# Nanobody side chains at an acidic site on an F420 ligase-like protein

How does a binder grip a surface where charged and oily groups lie side by side? Carboxylates are costly to strip of water, while nonpolar side chains favor burial. This site, on a coenzyme F420:L-glutamate ligase-like domain-containing protein from Actinopolymorpha, spreads both across helices and loops. All structures and binding changes here are computed predictions, unconfirmed by measurement.

Target sequence: MRCITIPAIESSAWTTVTVHGNEFQRFAVPTRWLDEKDGLAAALLEYTEGRQPGDTVVVSEKVAVLLLDRWVPVASVRARWDARLIARFVRPGPGARGLSHPEKMQYVINTAGRPRIYAAAAAAALTRPFGIRGAFYRVAPTLARDIDGGRRPYEDKLFPPFTTDEATEICADLELKLGTGVAIVDINDAYGSIRGVSRGALPARLLSDVLVDNPLGQRQTGTPFGIIRPVRRPAPVEGQSGTTKPVHSGAE

Starting nanobody: QVQLVESGGGLVQPGGSLRLSCAASGFFFNIYAMNWVRQPPGKGLEWVSGIRNARNITTYADSVEGRFTIIRDNDKKMVYLQMTSLKTEDTAVYYCAKDYLGGRPSKKRLKFLTSEGQGTQVTVSS

This is the structural model for those sequences.
């Protein structure tokens, strides 16, 4: 009788995680350096060629913003005195990407409105003597926490997040092209957001748990894409008390 | 629901000019490249021109380059095709299409473009 061992990660960086009693394989997809000249759908077709029905293809939000031309040139934003002042005094909260960049702060002011950003600044100023951090980001809209860029390697670009509705539409269109579920994610070591999912993707809540340890970011190299694959297990044999059920990987 | 409404077609003489318009609704216009495609009488779809969602990157089929200009207005959710020096070969129904996410618009992606409107007839005849 042969002992069948489920392979661990071979040289391809597959990892396995168990969420709510179900196993999922995760692959951080290595890519060449992608830039604003590359197409998102074309890059996904090329680099996720090993995808299968029932997979969820995961895309980093920053790369989706870059390849879909949603990034904003830093040079197109003129920082005014109030943005410069607030940017000098705002401290990063947990998971925040930092608003000490004057043009990034000005973009947030332009988008969210001065009243809300001034209220956020006042909240930070009033709570700082008591050692409370992150009050700015609690009052400011999620844009202030989630906007990226203005730092290496993208000193010249800002990356505003998609709305959930925008991300859902993008994922639905990509699913038609790829034949798998698609999700846009903004995950880092401190926090994570599933910006949107397609109908064939894992539900956002489950996917968030599958990605909680930031497997796309653990490689430290260009891995803007991932493949999440439910693992189907053999039915339990007599004498096992396990309730391992086959993970269902149906396409809709 | 996605709606693309083309207008501005008509009958013109060779050498004439027309400006086609496309009004878009029901989707997030600013995240898509937009294209014009045309269907000549008795023939299949032919890609004409494309424009990215930002930075005014435009592409044209060889048969129309120098004569046609594609323009987009993201605030109004409009795409235009300014046609000049029209030829009888330009006779077709013209459709506006949104591009499947990302990359430069090109004729290689013709079969993946989504056209939801009825198009607008352009007839170039003596």
């Amino acid at each position: 009788m042969r002992c069948i061992t489920i392979p661990a990660i071979e040289s391809s960086a597959w990892t396995t995680v168990t969420v709510h009693g179900n196993e999922f394989q995760r692959f951080a997809v290595p890519t060449r350096w992608l830039d604003e000249k590359d197409g998102l759908a074309a890059a996904l077709l090329e680099y996720t060629e090993g995808r299968q029905p029932g997979d969820t293809v995961v895309v980093s939000e920053k790369v989706a913003v870059l390849l879909l031309d949603r990034w904003v040139p830093v040079a197109s934003v003129r920082a005014r005195w109030d943005a410069r002042l607030i940017a000098r005094f705002v401290r990063p909260g947990p998971g925040a990407r930092g608003l000490s960049h004057p043009e990034k702060m000005q973009y947030v002011i332009n988008t969210a409105g001065r009243p809300r950003i001034y209220a956020a600044a006042a909240a930070a100023a009033l709570t700082r003597p008591f050692g409370i951090r992150g009050a700015f980001y609690r009052v400011a809209p999620t844009l202030a926490r989630d906007i990226d860029g203005g730092r290496r390697p993208y000193e010249d670009k800002l990356f505003p997040p998609f709305t959930t509705d925008e991300a859902t539409e993008i994922c639905a269109d990509l699913e038609l092209k790829l034949g798998t579920g698609v999700a846009i994610v903004d995950i880092n070591d401190a926090y994570g957001s599933i910006r949107g999912v397609s109908r064939g993707a894992l539900p956002a809540r489950l996917l968030s748990d599958v990605l909680v340890d930031n497997p796309l970011g653990q490689r430290q190299t260009g891995t803007p894409f991932g493949i999440i694959r439910p693992v189907r297990r053999p039915a339990p044999v007599e004498g096992q008390s396990g309730t391992t059920k086959p993970v269902h990987s149906g396409a809709e | 629901q996605v709606q693309l409404v083309e207008s501005g077609g008509g009958l013109v003489q060779p050498g004439g000019s027309l400006r086609l318009s496309c009004a878009a609704s029901g989707f997030f216009f600013n995240i898509y490249a937009m294209n014009w495609v045309r269907q000549p009488p008795g023939k299949g779809l032919e890609w004409v021109s494309g424009i990215r969602n930002a930075r005014n990157i435009t592409t044209y089929a060889d048969s129309v380059e120098g004569r046609f200009t594609i323009i987009r207005d993201n605030d109004k959710k409009m795409v235009y095709l300014q046609m000049t020096s029209l030829k009888t070969e330009d006779t077709a129904v013209y459709y506006c299409a949104k591009d499947y996410l990302g990359g430069r618009p090109s004729k290689k992606r013709l079969k993946f473009l989504t056209s939801e409107g009825q198009g607008t007839q352009v007839t170039v005849s003596s």

Residues are numbered sequentially along each chain, without an antibody numbering scheme. Each step mutates the template, the best design so far, and is compared with it.

## 1. F112I

Can isoleucine stand in for the binder's phenylalanine in F112I?

Result: The variant ranks far worse, and F112 stays. Its ring rests against K177 on a target helix, whereas the isoleucine variant cannot be placed reliably. A broad, flat ring probably covers lysine's hydrocarbon stem better than a smaller, branched group.

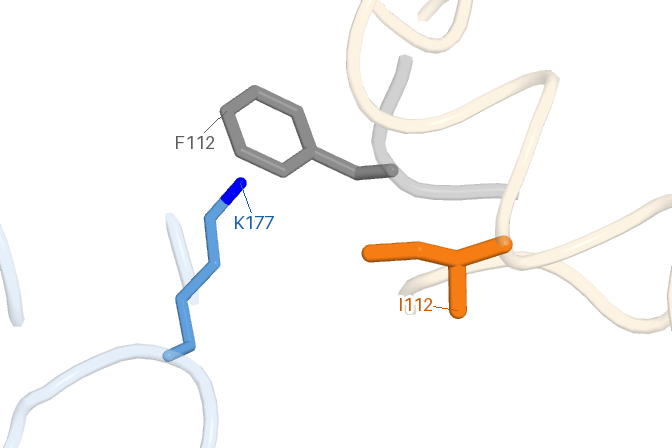
F112I, laid onto the template's pose near target K177, with the old side chain gray, the new one orange and target residues blue. In every panel, a dashed line is a polar contact in that particular model; a bond that most other predictions lack is treated as absent in the text.

## 2. R52N

What happens when R52N trades a long cation for a short, neutral amide?

Result: A much weaker binder is expected, so arginine remains. R52 lies against D69 in a target loop, forms a salt bridge with it, and hydrogen-bonds to the backbone of target E36. With asparagine, no dependable binding arrangement emerges. Both charge and reach may matter here.

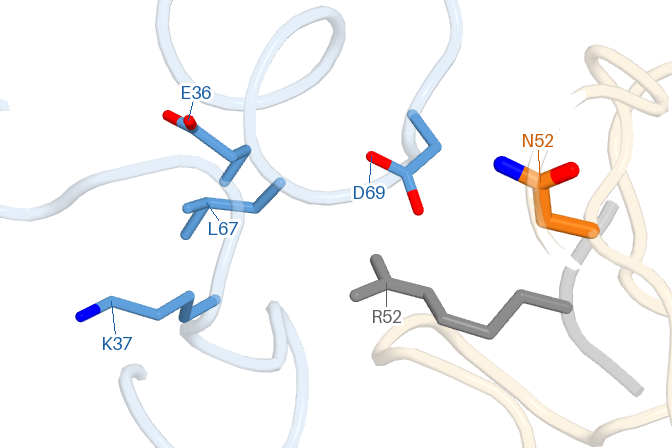
R52N with target E36, K37, L67 and D69.

## 3. F112D

How does an acid fare in place of the ring, as F112D?

Result: It ranks far below the template, which is retained. Aspartate could in principle pair with target K177, which F112 leans on, but the modelled complex becomes uncertain. Together with isoleucine, this suggests that neither nonpolar character nor opposite charge replaces the ring's surface.

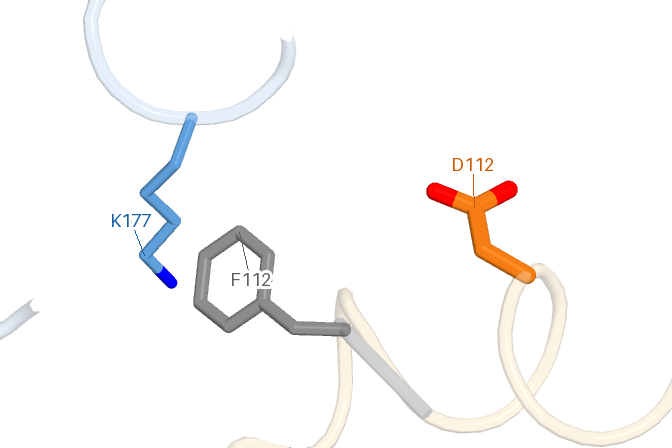
F112D, overlaid on the template's pose, beside target K177.

## 4. G103M

What follows when G103M gives a glycine a long, nonpolar side chain?

Result: Predicted binding is much weaker, and glycine is kept. G103 only grazes target loop residues D38 and G39, and the methionine variant finds no convincing fit. Space may be short, or the binder's third loop may need a backbone shape that glycine permits.

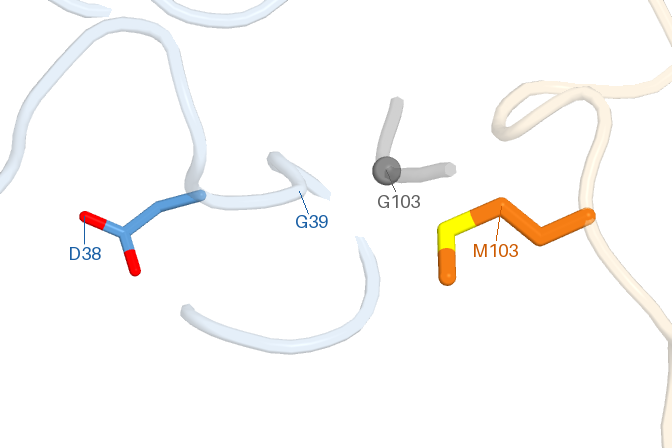
G103M, overlaid on the template's pose, near target D38 and G39.

## 5. I31L

Does moving a methyl branch, as I31L does, make a difference?

Result: The variant ranks better and becomes the template. In the binder's first loop, I31 touches target R70 and I170. Leucine keeps I170 and exchanges R70 for target F162 and E166. Branching farther from the backbone seems to suit this partly nonpolar patch. The two residues are isomers, so the likely lesson is shape.

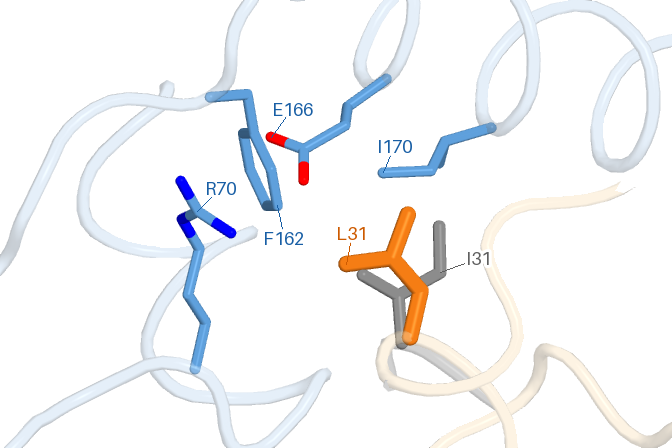
I31L among target R70, F162, E166 and I170.

## 6. G102E

What does G102E do by adding a carboxylate to the binder's third loop?

Result: The design ranks worse and is set aside. G102 skims target D38, G39, L40, L67 and L68. Glutamate presses against target A41 and A42 and hydrogen-bonds to the A42 backbone, but binder L101 loses its backbone hydrogen bond with target L40. Disturbing the loop, or adding acid to an acidic site, may cost more than the new contacts return.

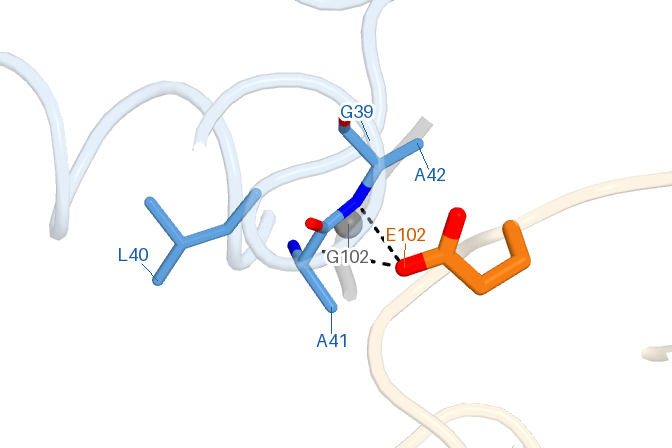
G102E, with the old binder laid onto the new pose, near target G39, L40, A41 and A42.

## 7. Y100L

How does Y100L, from an aromatic side chain to a smaller aliphatic one, compare?

Result: It is expected to be a stronger binder, and L100 is carried forward. Tyrosine contacts target A41, D173 and K177. Leucine still meets D173 but settles against target L68, I170 and L174. These helical residues offer a hydrophobic cluster, which a compact side chain without a hydroxyl plausibly enters more easily.

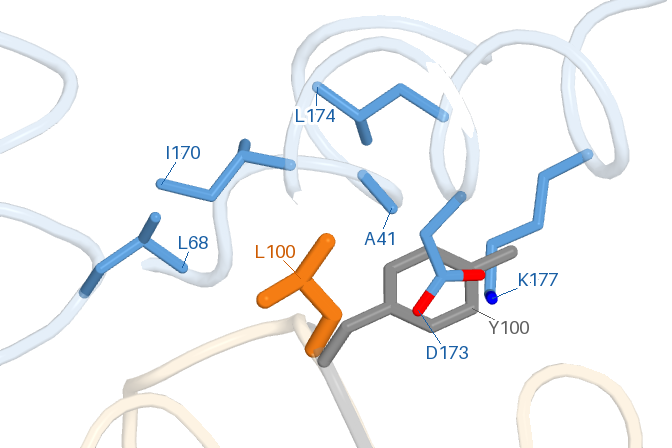
Y100L with target A41, L68, I170, D173, L174 and K177.

## 8. K98R

Does the kind of positive group matter in K98R?

Result: The ranking is essentially unchanged, and the template keeps lysine. K98 forms a salt bridge with target D173, while arginine merely brushes target E169. The contacts do not explain why losing the bridge costs so little.

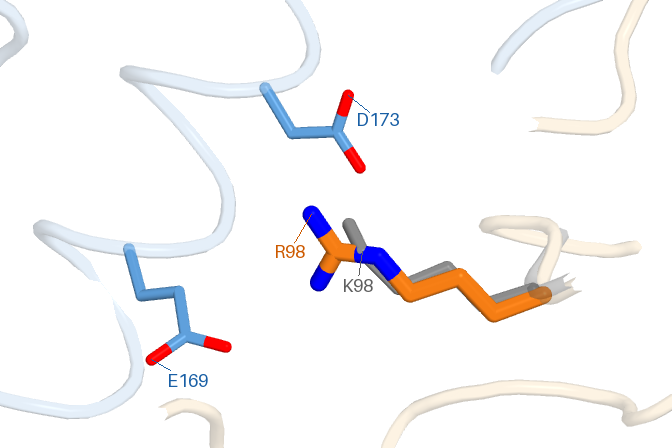
K98R near target E169 and D173.

## 9. R109Y

What comes of exchanging a charge for an aromatic ring in R109Y?

Result: This design ranks better, making it the new template. R109 hardly reaches target G39, whereas tyrosine lies against A42 and L45 on a target helix. Binder L100 gains backbone hydrogen bonds with target L40 and A41, and binder L101 now touches A42. In return, L100 leaves target I170, L101 loses its backbone bond to L40, and binder A54 loses its own to target D69. Covering the nonpolar helix surface probably helps, as may the rearranged backbone pairing.

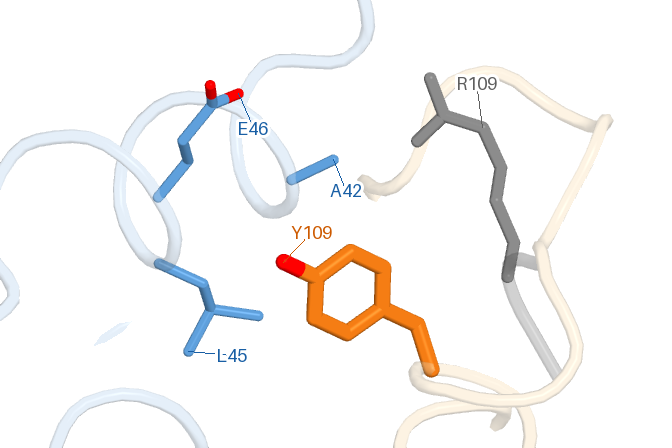
R109Y, with the old binder laid onto the new pose, beside target A42, L45 and E46.

## 10. R52G

What if R52G removes a side chain altogether?

Result: Weaker binding is predicted, so R52 stays. Arginine bridges to target D69 and bonds to the backbones of target E36 and L67; glycine makes no lasting contact. Binder L31 regains target R70, but binder N53, L100 and L101 all lose contacts. As with asparagine, the missing long cation is the likely cause.

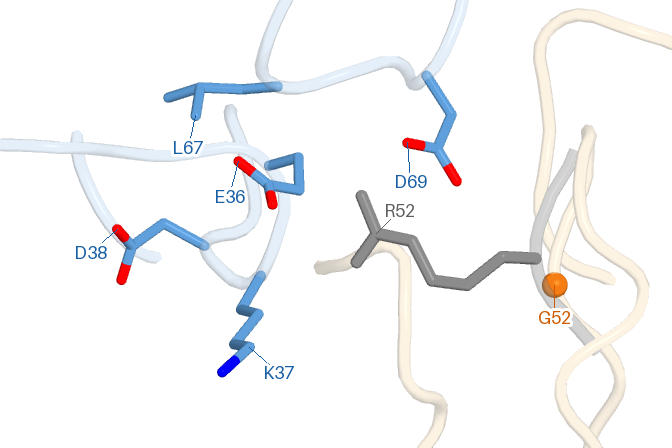
R52G with target E36, K37, D38, L67 and D69.

## 11. L100K

How does this acidic site respond to the added positive charge of L100K?

Result: The variant ranks far worse, and leucine is retained. L100 nestles against target L68, D173 and L174, with backbone bonds to target L40 and A41. Lysine keeps only a glancing contact with A41, and the binder shifts. New contacts by binder Y32 and L101 apparently cannot compensate. Burying a charge among leucines is probably too costly, even with D173 nearby.

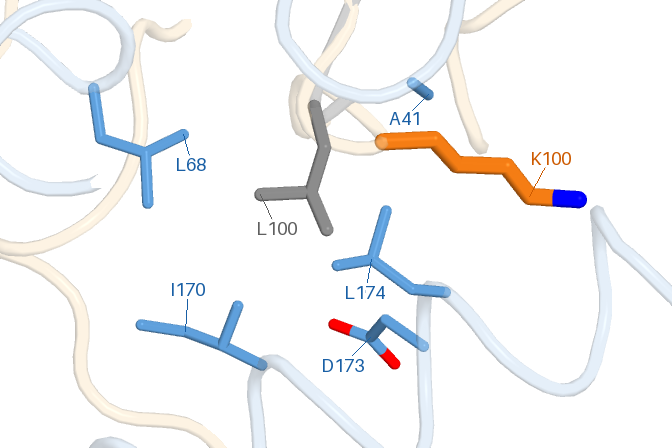
L100K with target A41, L68, I170, D173 and L174.

## 12. Y32D

What is the effect of Y32D, a short acid replacing a first-loop tyrosine?

Result: A far weaker binder is expected, and the template stands. Y32 rests on target E169 and hydrogen-bonds to it, while aspartate puts a negative charge beside that carboxylate. Repulsion is the likely problem. Contacts also rearrange elsewhere, with binder N53 and L100 both losing their hold on target L68.

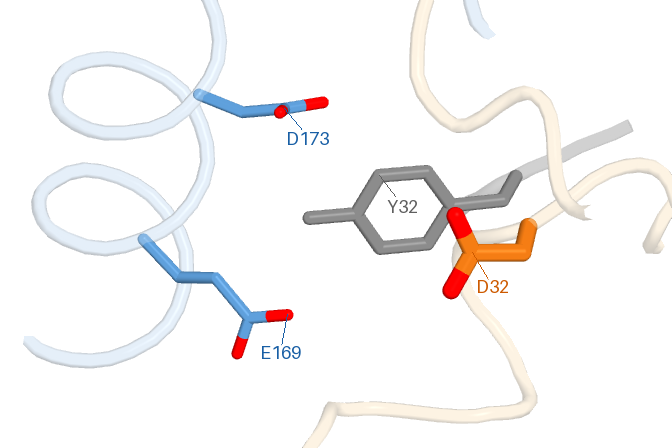
Y32D near target E169 and D173.

## 13. F28R

Where does F28R, turning a ring into a cation, land?

Result: It ranks worse, so phenylalanine remains. F28 lies across D165, E166 and E169 on a target helix, with a backbone hydrogen bond to E169. Arginine keeps that bond and adds salt bridges to D165 and E169. However, binder L31 loses target F162, and binder N53 and L100 also give up contacts. Salt bridges must compete with water, and these may not repay the lost packing.

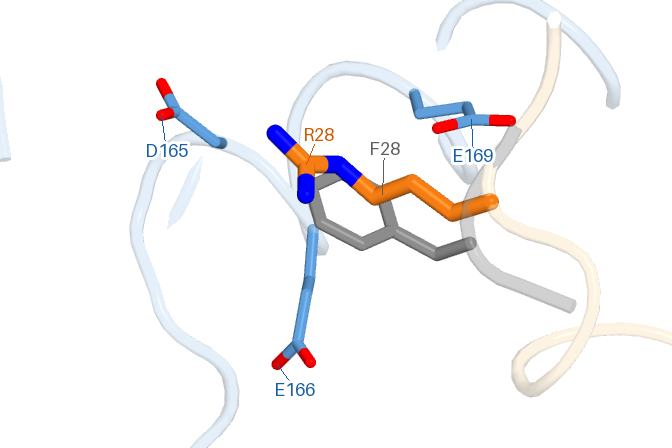
F28R beside target D165, E166 and E169.

## 14. T114H

Does swapping threonine for the larger histidine in T114H change anything?

Result: The two designs rank about level, and T114 is kept. Threonine just skirts target D173 and K177, and histidine has no consistent partner. The position seems peripheral.

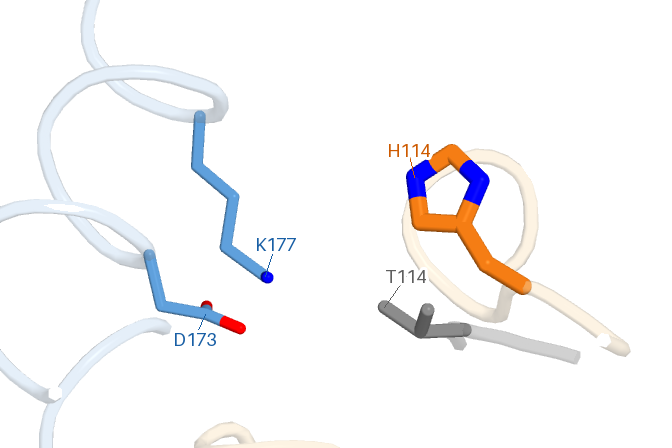
T114H near target D173 and K177.

## What does this target want from a binder?

The best design in the series carries I31L/Y100L/R109Y. It ranks far better than the start, and its interface is predicted with confidence.

Final sequence: QVQLVESGGGLVQPGGSLRLSCAASGFFFNLYAMNWVRQPPGKGLEWVSGIRNARNITTYADSVEGRFTIIRDNDKKMVYLQMTSLKTEDTAVYYCAKDLLGGRPSKKYLKFLTSEGQGTQVTVSS

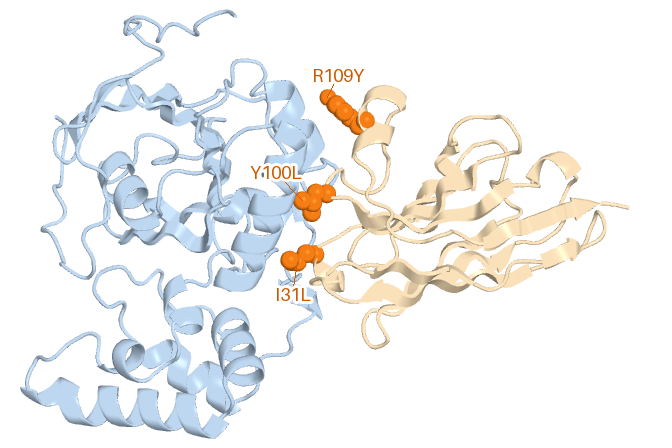
The final complex, with the target pale blue, the binder pale orange and the I31L/Y100L/R109Y side chains as orange spheres.

The predictions favor fitted nonpolar packing amid the target's acids. That means leucine at binder position 31 against target F162 and I170, leucine at 100 against target L68 and L174, and tyrosine at 109 over target A42 and L45. Rings are also preferred at binder F28 and Y32, along the acidic helix, and at F112, which finally touches target L45 and K177.

Positive charge is favored around target D69, where binder R52 and R55 combine salt bridges with hydrogen bonds to the target backbone, though only R52 is varied here. Binder position 98 tolerates lysine or arginine. Glycine is preferred at 102 and 103, beside the stretch that pairs with the backbone of target L40 and A41.

The predictions argue against shortening binder R52, replacing the F112 ring, placing an acid beside target E169, or adding a cation at binder position 28 or 100 simply because the site is acidic.